Residue replacements in a minibinder against an Acinetobacter LexA family regulator

The target was a LexA family transcriptional regulator from Acinetobacter. The site lay mainly on strands and adjoining loops, where hydrophobic side chains bordered polar and charged ones.

Target sequence: MSKKIPIYFSDAAFARLQQLMGEHGKPSPTLNALLENALAPLQHTVSTSKASSIINAELQKVYPQRTCPLPVTLESIPAGFPAPSVNDIDKVIDLNDILISNPEATFLNVIKTTSMVNAGLEYGDIVVIDRSLEPRHRSIVVALIDQHELTIKRLMVSAQMSRAELEEEFGEDGQDIPERWLKAESPEYDNICLKPGQTFSVLAVVTWNLKKMLA

Starting binder, 68 residues: SLSPEETHERVLAEFGIDEGTLFVDADGNAVVISTLDNADDPDLNILMVVVADSDGDELGLNFIDVPR

Here is the predicted structure of the unmutated complex.
Amino acid sequence: MSKKIPIYFSDAAFARLQQLMGEHGKPSPTLNALLENALAPLQHTVSTSKASSIINAELQKVYPQRTCPLPVTLESIPAGFPAPSVNDIDKVIDLNDILISNPEATFLNVIKTTSMVNAGLEYGDIVVIDRSLEPRHRSIVVALIDQHELTIKRLMVSAQMSRAELEEEFGEDGQDIPERWLKAESPEYDNICLKPGQTFSVLAVVTWNLKKMLA
Amino acid sequence: SLSPEETHERVLAEFGIDEGTLFVDADGNAVVISTLDNADDPDLNILMVVVADSDGDELGLNFIDVPR
């Protein structure tokens, strides 16, 4: 049984939806695919679409509570070591406890740029982002420029840089040093220093980079 | 509790974006989709997808690269 939901599009948004649909695409399947990619909660994937297919749905909590405590060894692990035993385990930690400080403001996202490679963020890596954190000097942030341009960069606060650092970034006779600016961590990308009249806001702070080591 | 339209306006303000398309999922959550420029790739846009409930809690935040 399908559901009918009134949907309002701006002209620009509808034009972009048409581009995504292609010659034979339909709005509903295109939007469903986008939403399925967007609804990836940090703790567990919860399919609320199954519950939502029921018009007089029984309201139940469909968010499964699953913990996965893992042993943590405080000593170094040499190459070729045997598996840890109970006597080698100093404590047990759920990864969610390490990675998630504020679940209501924490999300996973995939890195799709090479502009931060020298900070260890490679294309395809998964990052943990937190919208409740106040960004600081040298935080890696998701930033919105002029309300319409998105980037991930290192936030730099010039008042917290030494004179030597400022000279390195802007030269000994540097003029018009911005109060805040966005540093790329790759020589192939330019830093973003706002022009007069431009604004940016920090949408989220990157707290963890999850890199898959097994190819 | 907020209506989906009120949630939509709150999301625009909270994220500092000037427009977004409102959808409502089967649970009554607002799904706001904004098309942004990709600062690192002029051939790509980024869809920012925010899912928020009637209390204003953000349930989802994703960024999806799409061709311009």
């Amino acid at each position: 049984m399908s559901k009918k939901i009134p949907i309002y599009f701006s002209d620009a948004a509808f034009a972009r939806l048409q581009q995504l649909m292609g010659e034979h695409g339909k709005p509903s399947p295109t939007l469903n695919a986008l939403l399925e990619n967007a609804l990836a909660p940090l703790q567990h994937t919860v399919s609320t679409s199954k519950a939502s297919s029921i018009i007089n749905a029984e309201l139940q909590k469909v968010y499964p509570q699953r913990t996965c405590p893992l042993p943590v060894t405080l000593e170094s692990i040499p190459a070729g070591f045997p598996a840890p035993s109970v006597n080698d385990i100093d404590k047990v930690i759920d990864l969610n406890d390490i990675l998630i400080s504020n679940p209501e403001a924490t999300f996973l996202n995939v890195i799709k740029t090479t502009s931060m490679v020298n900070a260890g963020l490679e294309y395809g890596d998964i990052v943990v982002i937190d919208r409740s954190l106040e960004p600081r000097h040298r935080s890696i942030v998701v930033a919105l420029i002029d309300q319409h341009e998105l980037t991930i960069k290192r936030l730099m606060v010039s008042a917290q840089m030494s004179r030597a650092e400022l000279e390195e970034e802007f030269g000994e006779d540097g003029q018009d040093i911005p109060e805040r600016w966005l540093k790329a961590e790759s020589p192939e990308y330019d830093n973003i220093c706002l022009k007069p009249g431009q604004t940016f806001s920090v949408l989220a702070v990157v707290t963890w980079n999850l890199k898959k080591m097994l190819a | 509790s907020l209506s989906p339209e009120e949630t939509h306006e709150r999301v625009l303000a909270e994220f500092g974006i000037d427009e977004g398309t409102l959808f409502v999922d089967a649970d009554g959550n607002a799904v706001v989709i904004s098309t942004l420029d990709n600062a690192d790739d002029p051939d790509l846009n980024i869809l920012m997808v925010v899912v928020a409930d009637s209390d204003g809690d953000e349930l989802g935040l994703n960024f999806i690269d799409v061709p311009r």

Each round tested a variant of the current lead, initially the starting binder. All structures and changes in binding were predictions, and none was measured.

Round 1. Asn38Leu, in the binder's second strand, underperformed the starting design in silico. The asparagine had only grazed target Leu150, yet the leucine variant could not be placed reliably on the target. So slight a contact did not explain the loss, and Asn38 was kept.

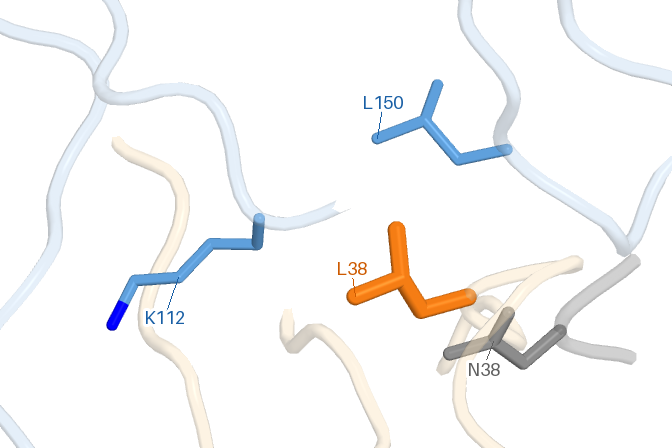
Asn38Leu near target Lys112 and Leu150, with the old side chain in gray, the new one in orange and target residues in blue. Here and below, any dashes link polar atoms that lie close in one sampled model; the text follows the consensus of the predictions, so the two can differ.

Round 2. The loop replacement Asp40Pro was predicted to be damaging. The aspartate had hydrogen-bonded to target Thr113 and Ser115, formed a salt bridge with Lys153 and rested against Tyr189. Proline cannot supply those polar interactions and also restricts the backbone, either of which may explain why no dependable binding mode emerged.

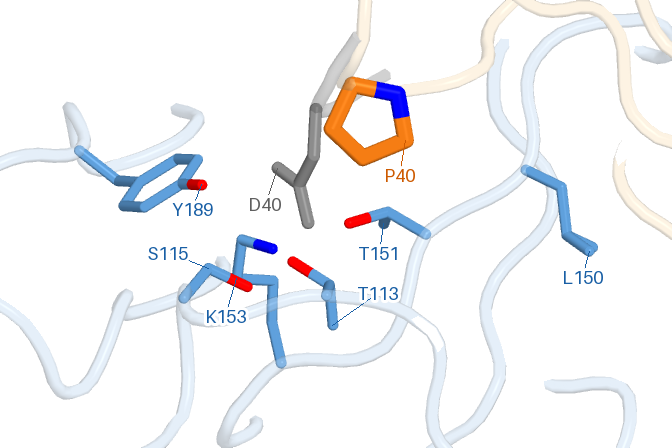
Asp40Pro laid onto the earlier design's pose, with target Thr113, Ser115, Lys153 and Tyr189.

Round 3. Glu19Gln/Asp65Met performed on a par with the current lead in silico and was not adopted. Binder loop residue 19 lost its faint contacts with target Ser10 and Ala12, while Met65, in the fourth strand, lay against target Lys112 as the aspartate had. The pose shifted, but neither negative charge appeared essential.

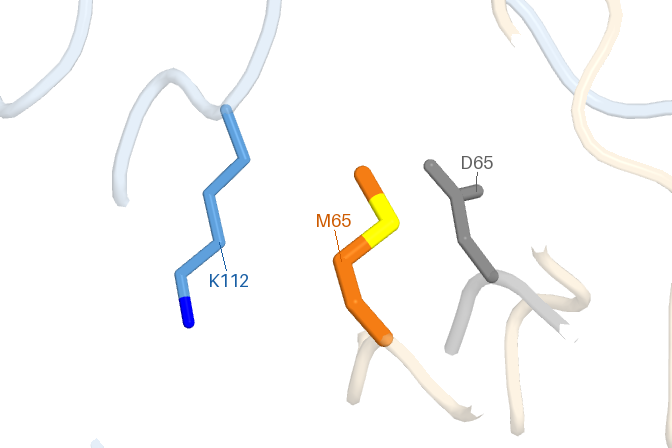
Asp65Met beside target Lys112.

Round 4. With Phe63Val, in the fourth strand, the binder underperformed in silico. The phenyl ring had nestled against target Asn109, Val142 and Leu150, whereas the variant's placement was uncertain. Valine is also hydrophobic but was probably too short to span this largely nonpolar patch.

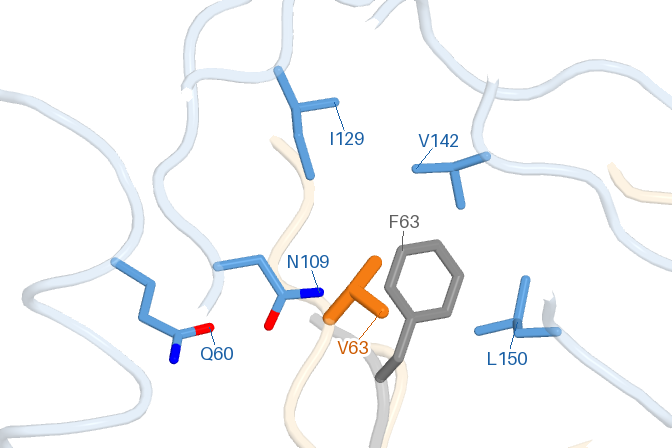
Phe63Val with target Asn109, Ile129, Val142 and Leu150.

Round 5. Phe23Glu, in the first strand, was predicted to be advantageous, and the variant became the current lead. The phenylalanine had contacted target Phe9 and Leu31; the glutamate merely brushed target Ser47, and the pose shifted. Giving up a hydrophobic contact with the target's N-terminal region may have favored a better overall arrangement, although the new contact itself did not explain the gain.

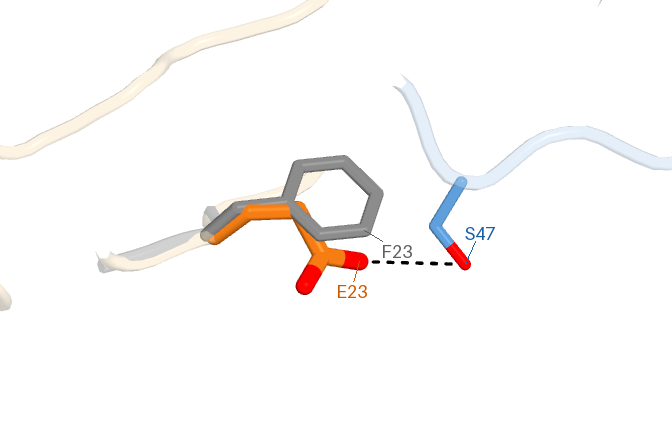
Phe23Glu near target Ser47, with the old binder laid onto the new pose.

Round 6. Asp40Val underperformed the current lead in silico by a wide margin. Valine offered this loop neither side-chain hydrogen bonds to target Thr113 and Ser115 nor a charge to pair with Lys153, and the complex could not be modelled with confidence. Together with the proline result, this suggested that the polar site needed the carboxylate itself.

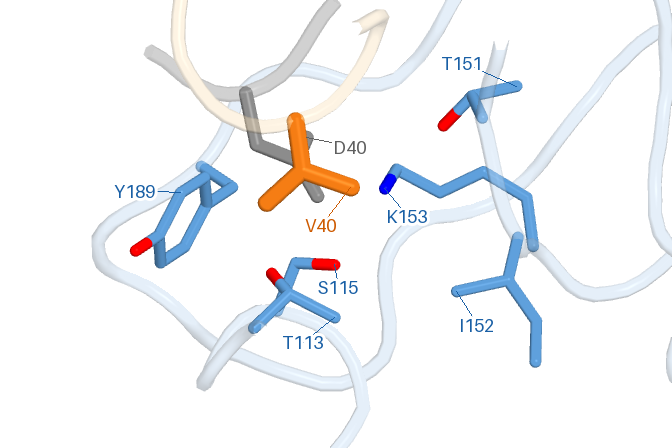
Asp40Val laid onto the earlier design's pose, with target Thr113, Ser115, Lys153 and Tyr189.

Round 7. In the second strand, Asp37Tyr outperformed the current lead in silico and was carried forward. The backbone hydrogen bonds to target His148 and Leu150 persisted, and the tyrosine lay against His148 as well as Glu149. The added contact, or removal of a negative charge beside Glu149, plausibly accounted for the gain. Elsewhere, binder Phe63 lost contact with target Leu203.

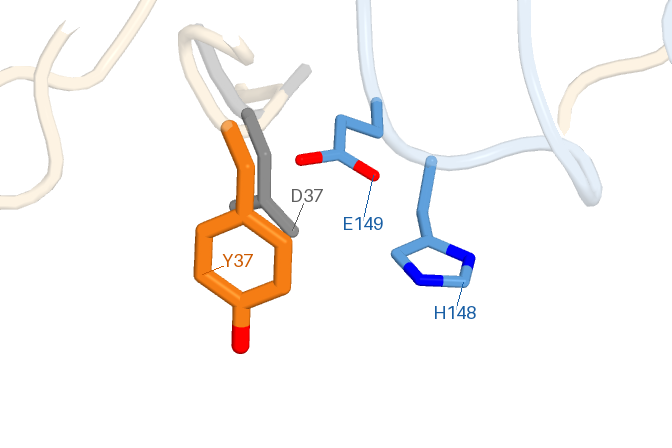
Asp37Tyr beside target His148 and Glu149.

Round 8. Phe15Glu/Asp65Trp was predicted to be damaging. In the binder's first helix, Phe15 had leaned on target Arg131 and Leu203; glutamate formed a salt bridge with Arg131 but left Leu203. Binder Trp65 reached target Ile152 in addition to Lys112. Elsewhere, binder Met48 met target Leu203, binder Phe63 gained a backbone hydrogen bond to target Asn109 and contact with Ile129, and binder Ala39 parted from target Thr151. Losing the ring at position 15 may have outweighed the additions, but neither replacement was tested alone.

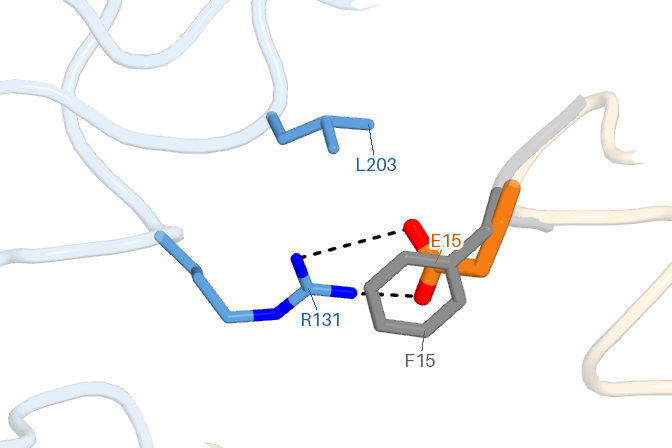
Phe15Glu with target Arg131 and Leu203.

Round 9. Phe15Ile/Ile17Met was predicted to be tolerated, leaving the current lead unchanged. Binder Ile15 kept contact with target Leu203 but not Arg131, and loop residue Met17 settled against target Leu144 and Gln147, which isoleucine had scarcely reached. Binder Asp18 gained a backbone hydrogen bond to target Gln147, and binder Phe63 again touched target Leu203. A different hydrophobic residue may thus have sufficed at position 15, unless Met17 offset a loss there.

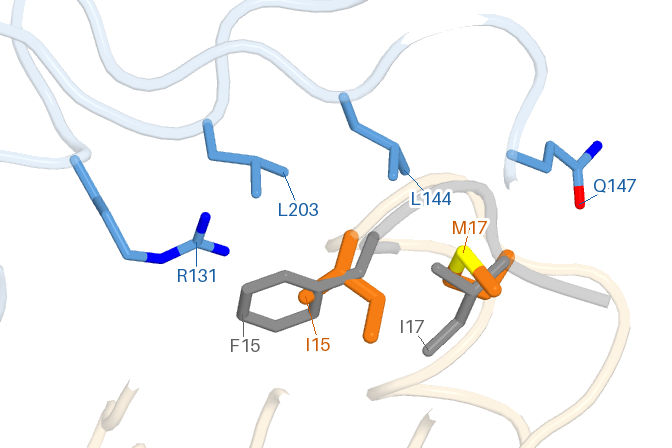
Phe15Ile/Ile17Met with target Arg131, Leu144, Gln147 and Leu203.

Round 10. Asp27Gln matched the current lead in silico and was not retained. Neither side chain made a lasting contact from this binder loop, consistent with a position outside the interface. Binder Ile64 lost contact with target Glu58 at no apparent cost.

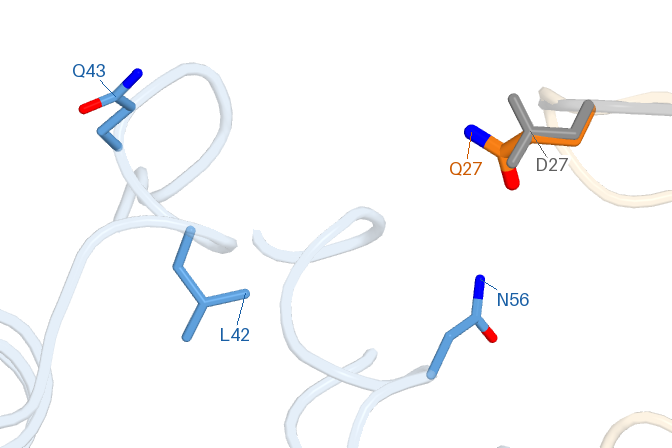
Asp27Gln with target Leu42, Gln43 and Asn56.

Round 11. The third-strand replacement Ile46Phe underperformed in silico. Both side chains rested on target Leu150, so the contacts did not account for the difference. The larger, flat ring may have fitted poorly around a target residue also engaged by binder Leu36 and Phe63.

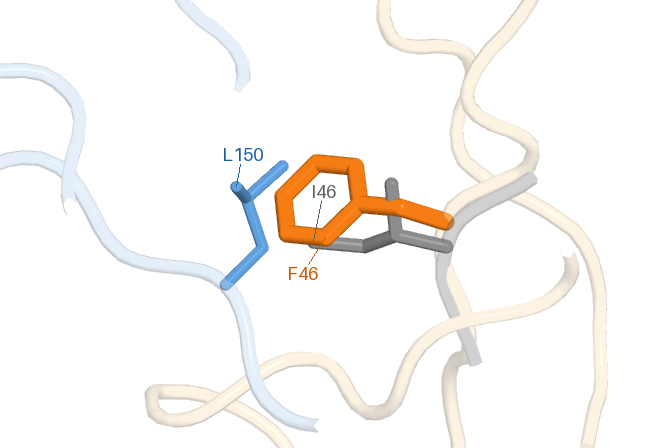
Ile46Phe beside target Leu150.

Round 12. Tyr37Arg/Asp57Arg outperformed the current lead in silico, and both replacements were carried forward. Binder Arg37 preserved the backbone pairing with target His148 and Leu150 and lay against Glu149, giving up the tyrosine's extra contact with His148. In a binder loop, Arg57 lightly touched target Glu104, where Asp57 had held no steady contact, and binder Val51 drew away from target Leu59. Positive charges near these glutamates may have improved electrostatic complementarity, but neither arginine formed a salt bridge, and their contributions were not separated.

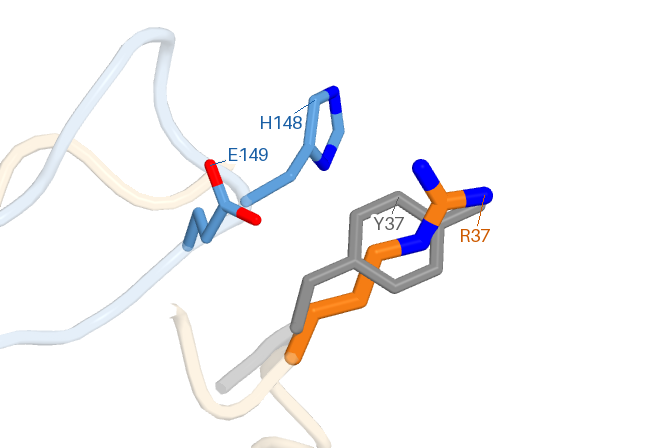
Tyr37Arg beside target His148 and Glu149.

Round 13. The adjacent loop replacements Ala39Lys/Asp40Thr were predicted to be severely damaging. Lys39 kept the alanine's backbone bond to target Leu150 and its contacts with Glu149 and Thr151, adding Ile145, Ile192 and a salt bridge to Glu149. Binder Glu14 also gained a salt bridge, with target Arg131. Binder Thr40 hydrogen-bonded to target Thr151 and Lys153 and stayed against Tyr189, but lacked the aspartate's salt bridge and its bonds to Thr113 and Ser115. Given the proline and valine results, losing Asp40 was the likelier cause, though a cost from Lys39 could not be excluded.

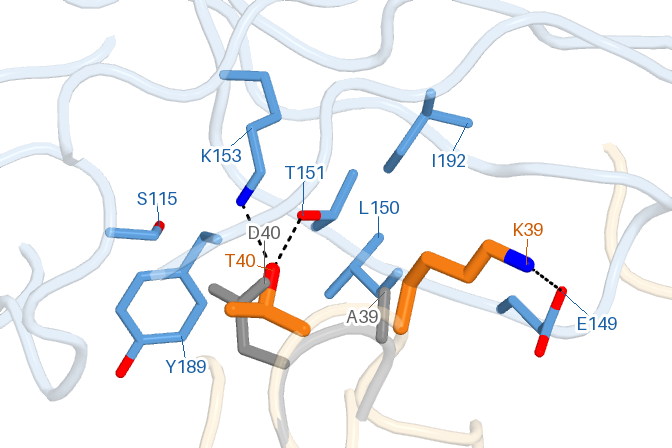
Ala39Lys/Asp40Thr with target Ser115, Glu149, Thr151, Lys153, Tyr189 and Ile192.

Round 14. Asp18Ser, in a binder loop, was predicted to be tolerated but was not adopted. The aspartate had skimmed target Gln147 and His148, and the serine skimmed only Gln147. Binder Gly16 lost its backbone hydrogen bond to target Gln147, suggesting that this bond was dispensable here.

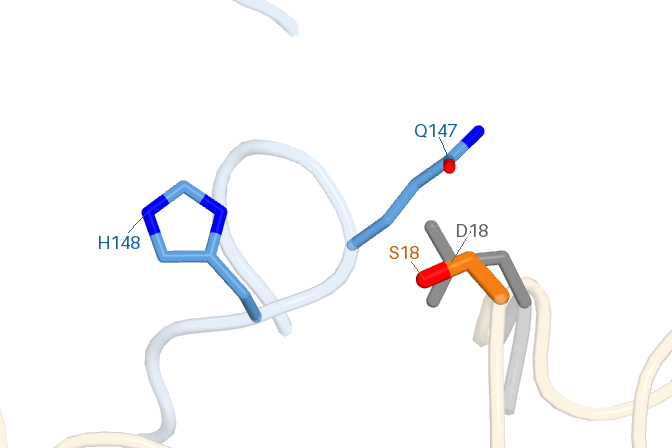
Asp18Ser near target Gln147 and His148.

Round 15. Gly16Val/Arg37Asp greatly underperformed the current lead in silico. Backbone hydrogen bonds had joined binder Gly16 to target Gln147 and binder Arg37 to target His148 and Leu150; the variant had no well-defined position. Aspartate may have been repelled by target Glu149, and valine may have strained or crowded the glycine's loop. Earlier leads had docked with Asp37, which cast suspicion on Val16 without isolating its effect.

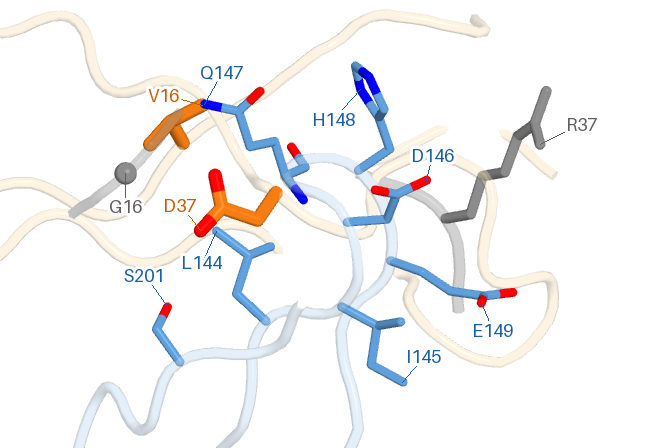
Gly16Val/Arg37Asp laid onto the earlier design's pose, with target Leu144, Gln147, His148 and Glu149.

Round 16. With Asp27Tyr, the binder remained level with the current lead in silico, and Asp27 was kept. The aspartate had no persistent partner, while the tyrosine made glancing contact with target Leu42 and Gln43 in a shifted pose. As with glutamine, this loop position seemed to contribute little.

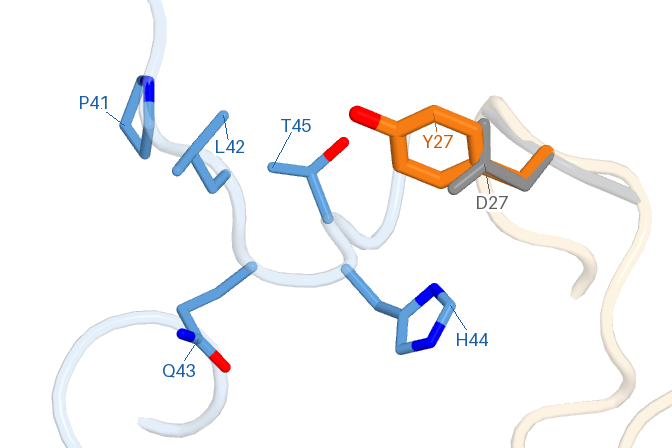
Asp27Tyr near target Leu42, Gln43 and His44.

The best design overall was the round 12 variant, which carried Phe23Glu/Asp37Arg/Asp57Arg relative to the start. It far outperformed the starting binder in silico, and its interface was predicted with confidence.

Final binder: SLSPEETHERVLAEFGIDEGTLEVDADGNAVVISTLRNADDPDLNILMVVVADSDGRELGLNFIDVPR

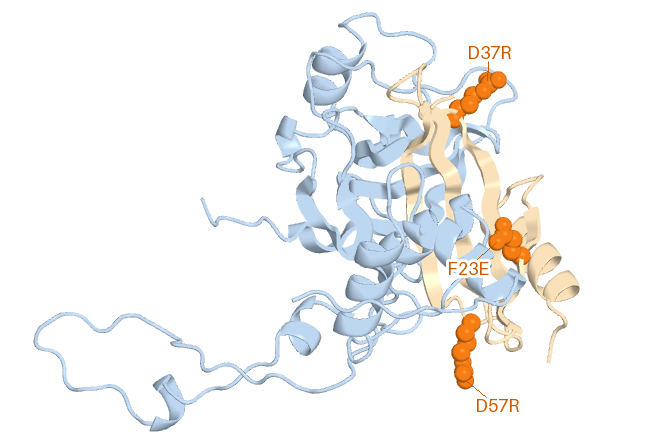
The final complex, with the target in pale blue, the binder in pale orange and side chains that differ from the start as orange spheres.

Overall, the predictions favored a binder that paired its backbone at positions 37 and 39 with target His148 and Leu150, and that presented Asp40 to target Thr113, Ser115 and Lys153. Hydrophobic binder residues covered target Leu150 and its neighbors: Leu36, isoleucine rather than phenylalanine at 46, and phenylalanine rather than valine at 63. Binder Phe15 covered target Leu203, where a nonpolar side chain seemed preferable. Binder Glu58 formed a salt bridge with target Arg131, and binder Leu61 engaged target Phe107, Asn109 and Arg131, although positions 36, 58 and 61 were never varied.

The predictions also favored glutamate over phenylalanine at binder position 23, tyrosine over aspartate at 37 and, better still, arginines at 37 and 57 together. Binder positions 18 and 27 accepted the replacements tried. The changes to avoid, as modelled, were removing the carboxylate at 40, shrinking 63, enlarging 46 and placing leucine at 38, along with the pairs Phe15Glu/Asp65Trp and Gly16Val/Arg37Asp.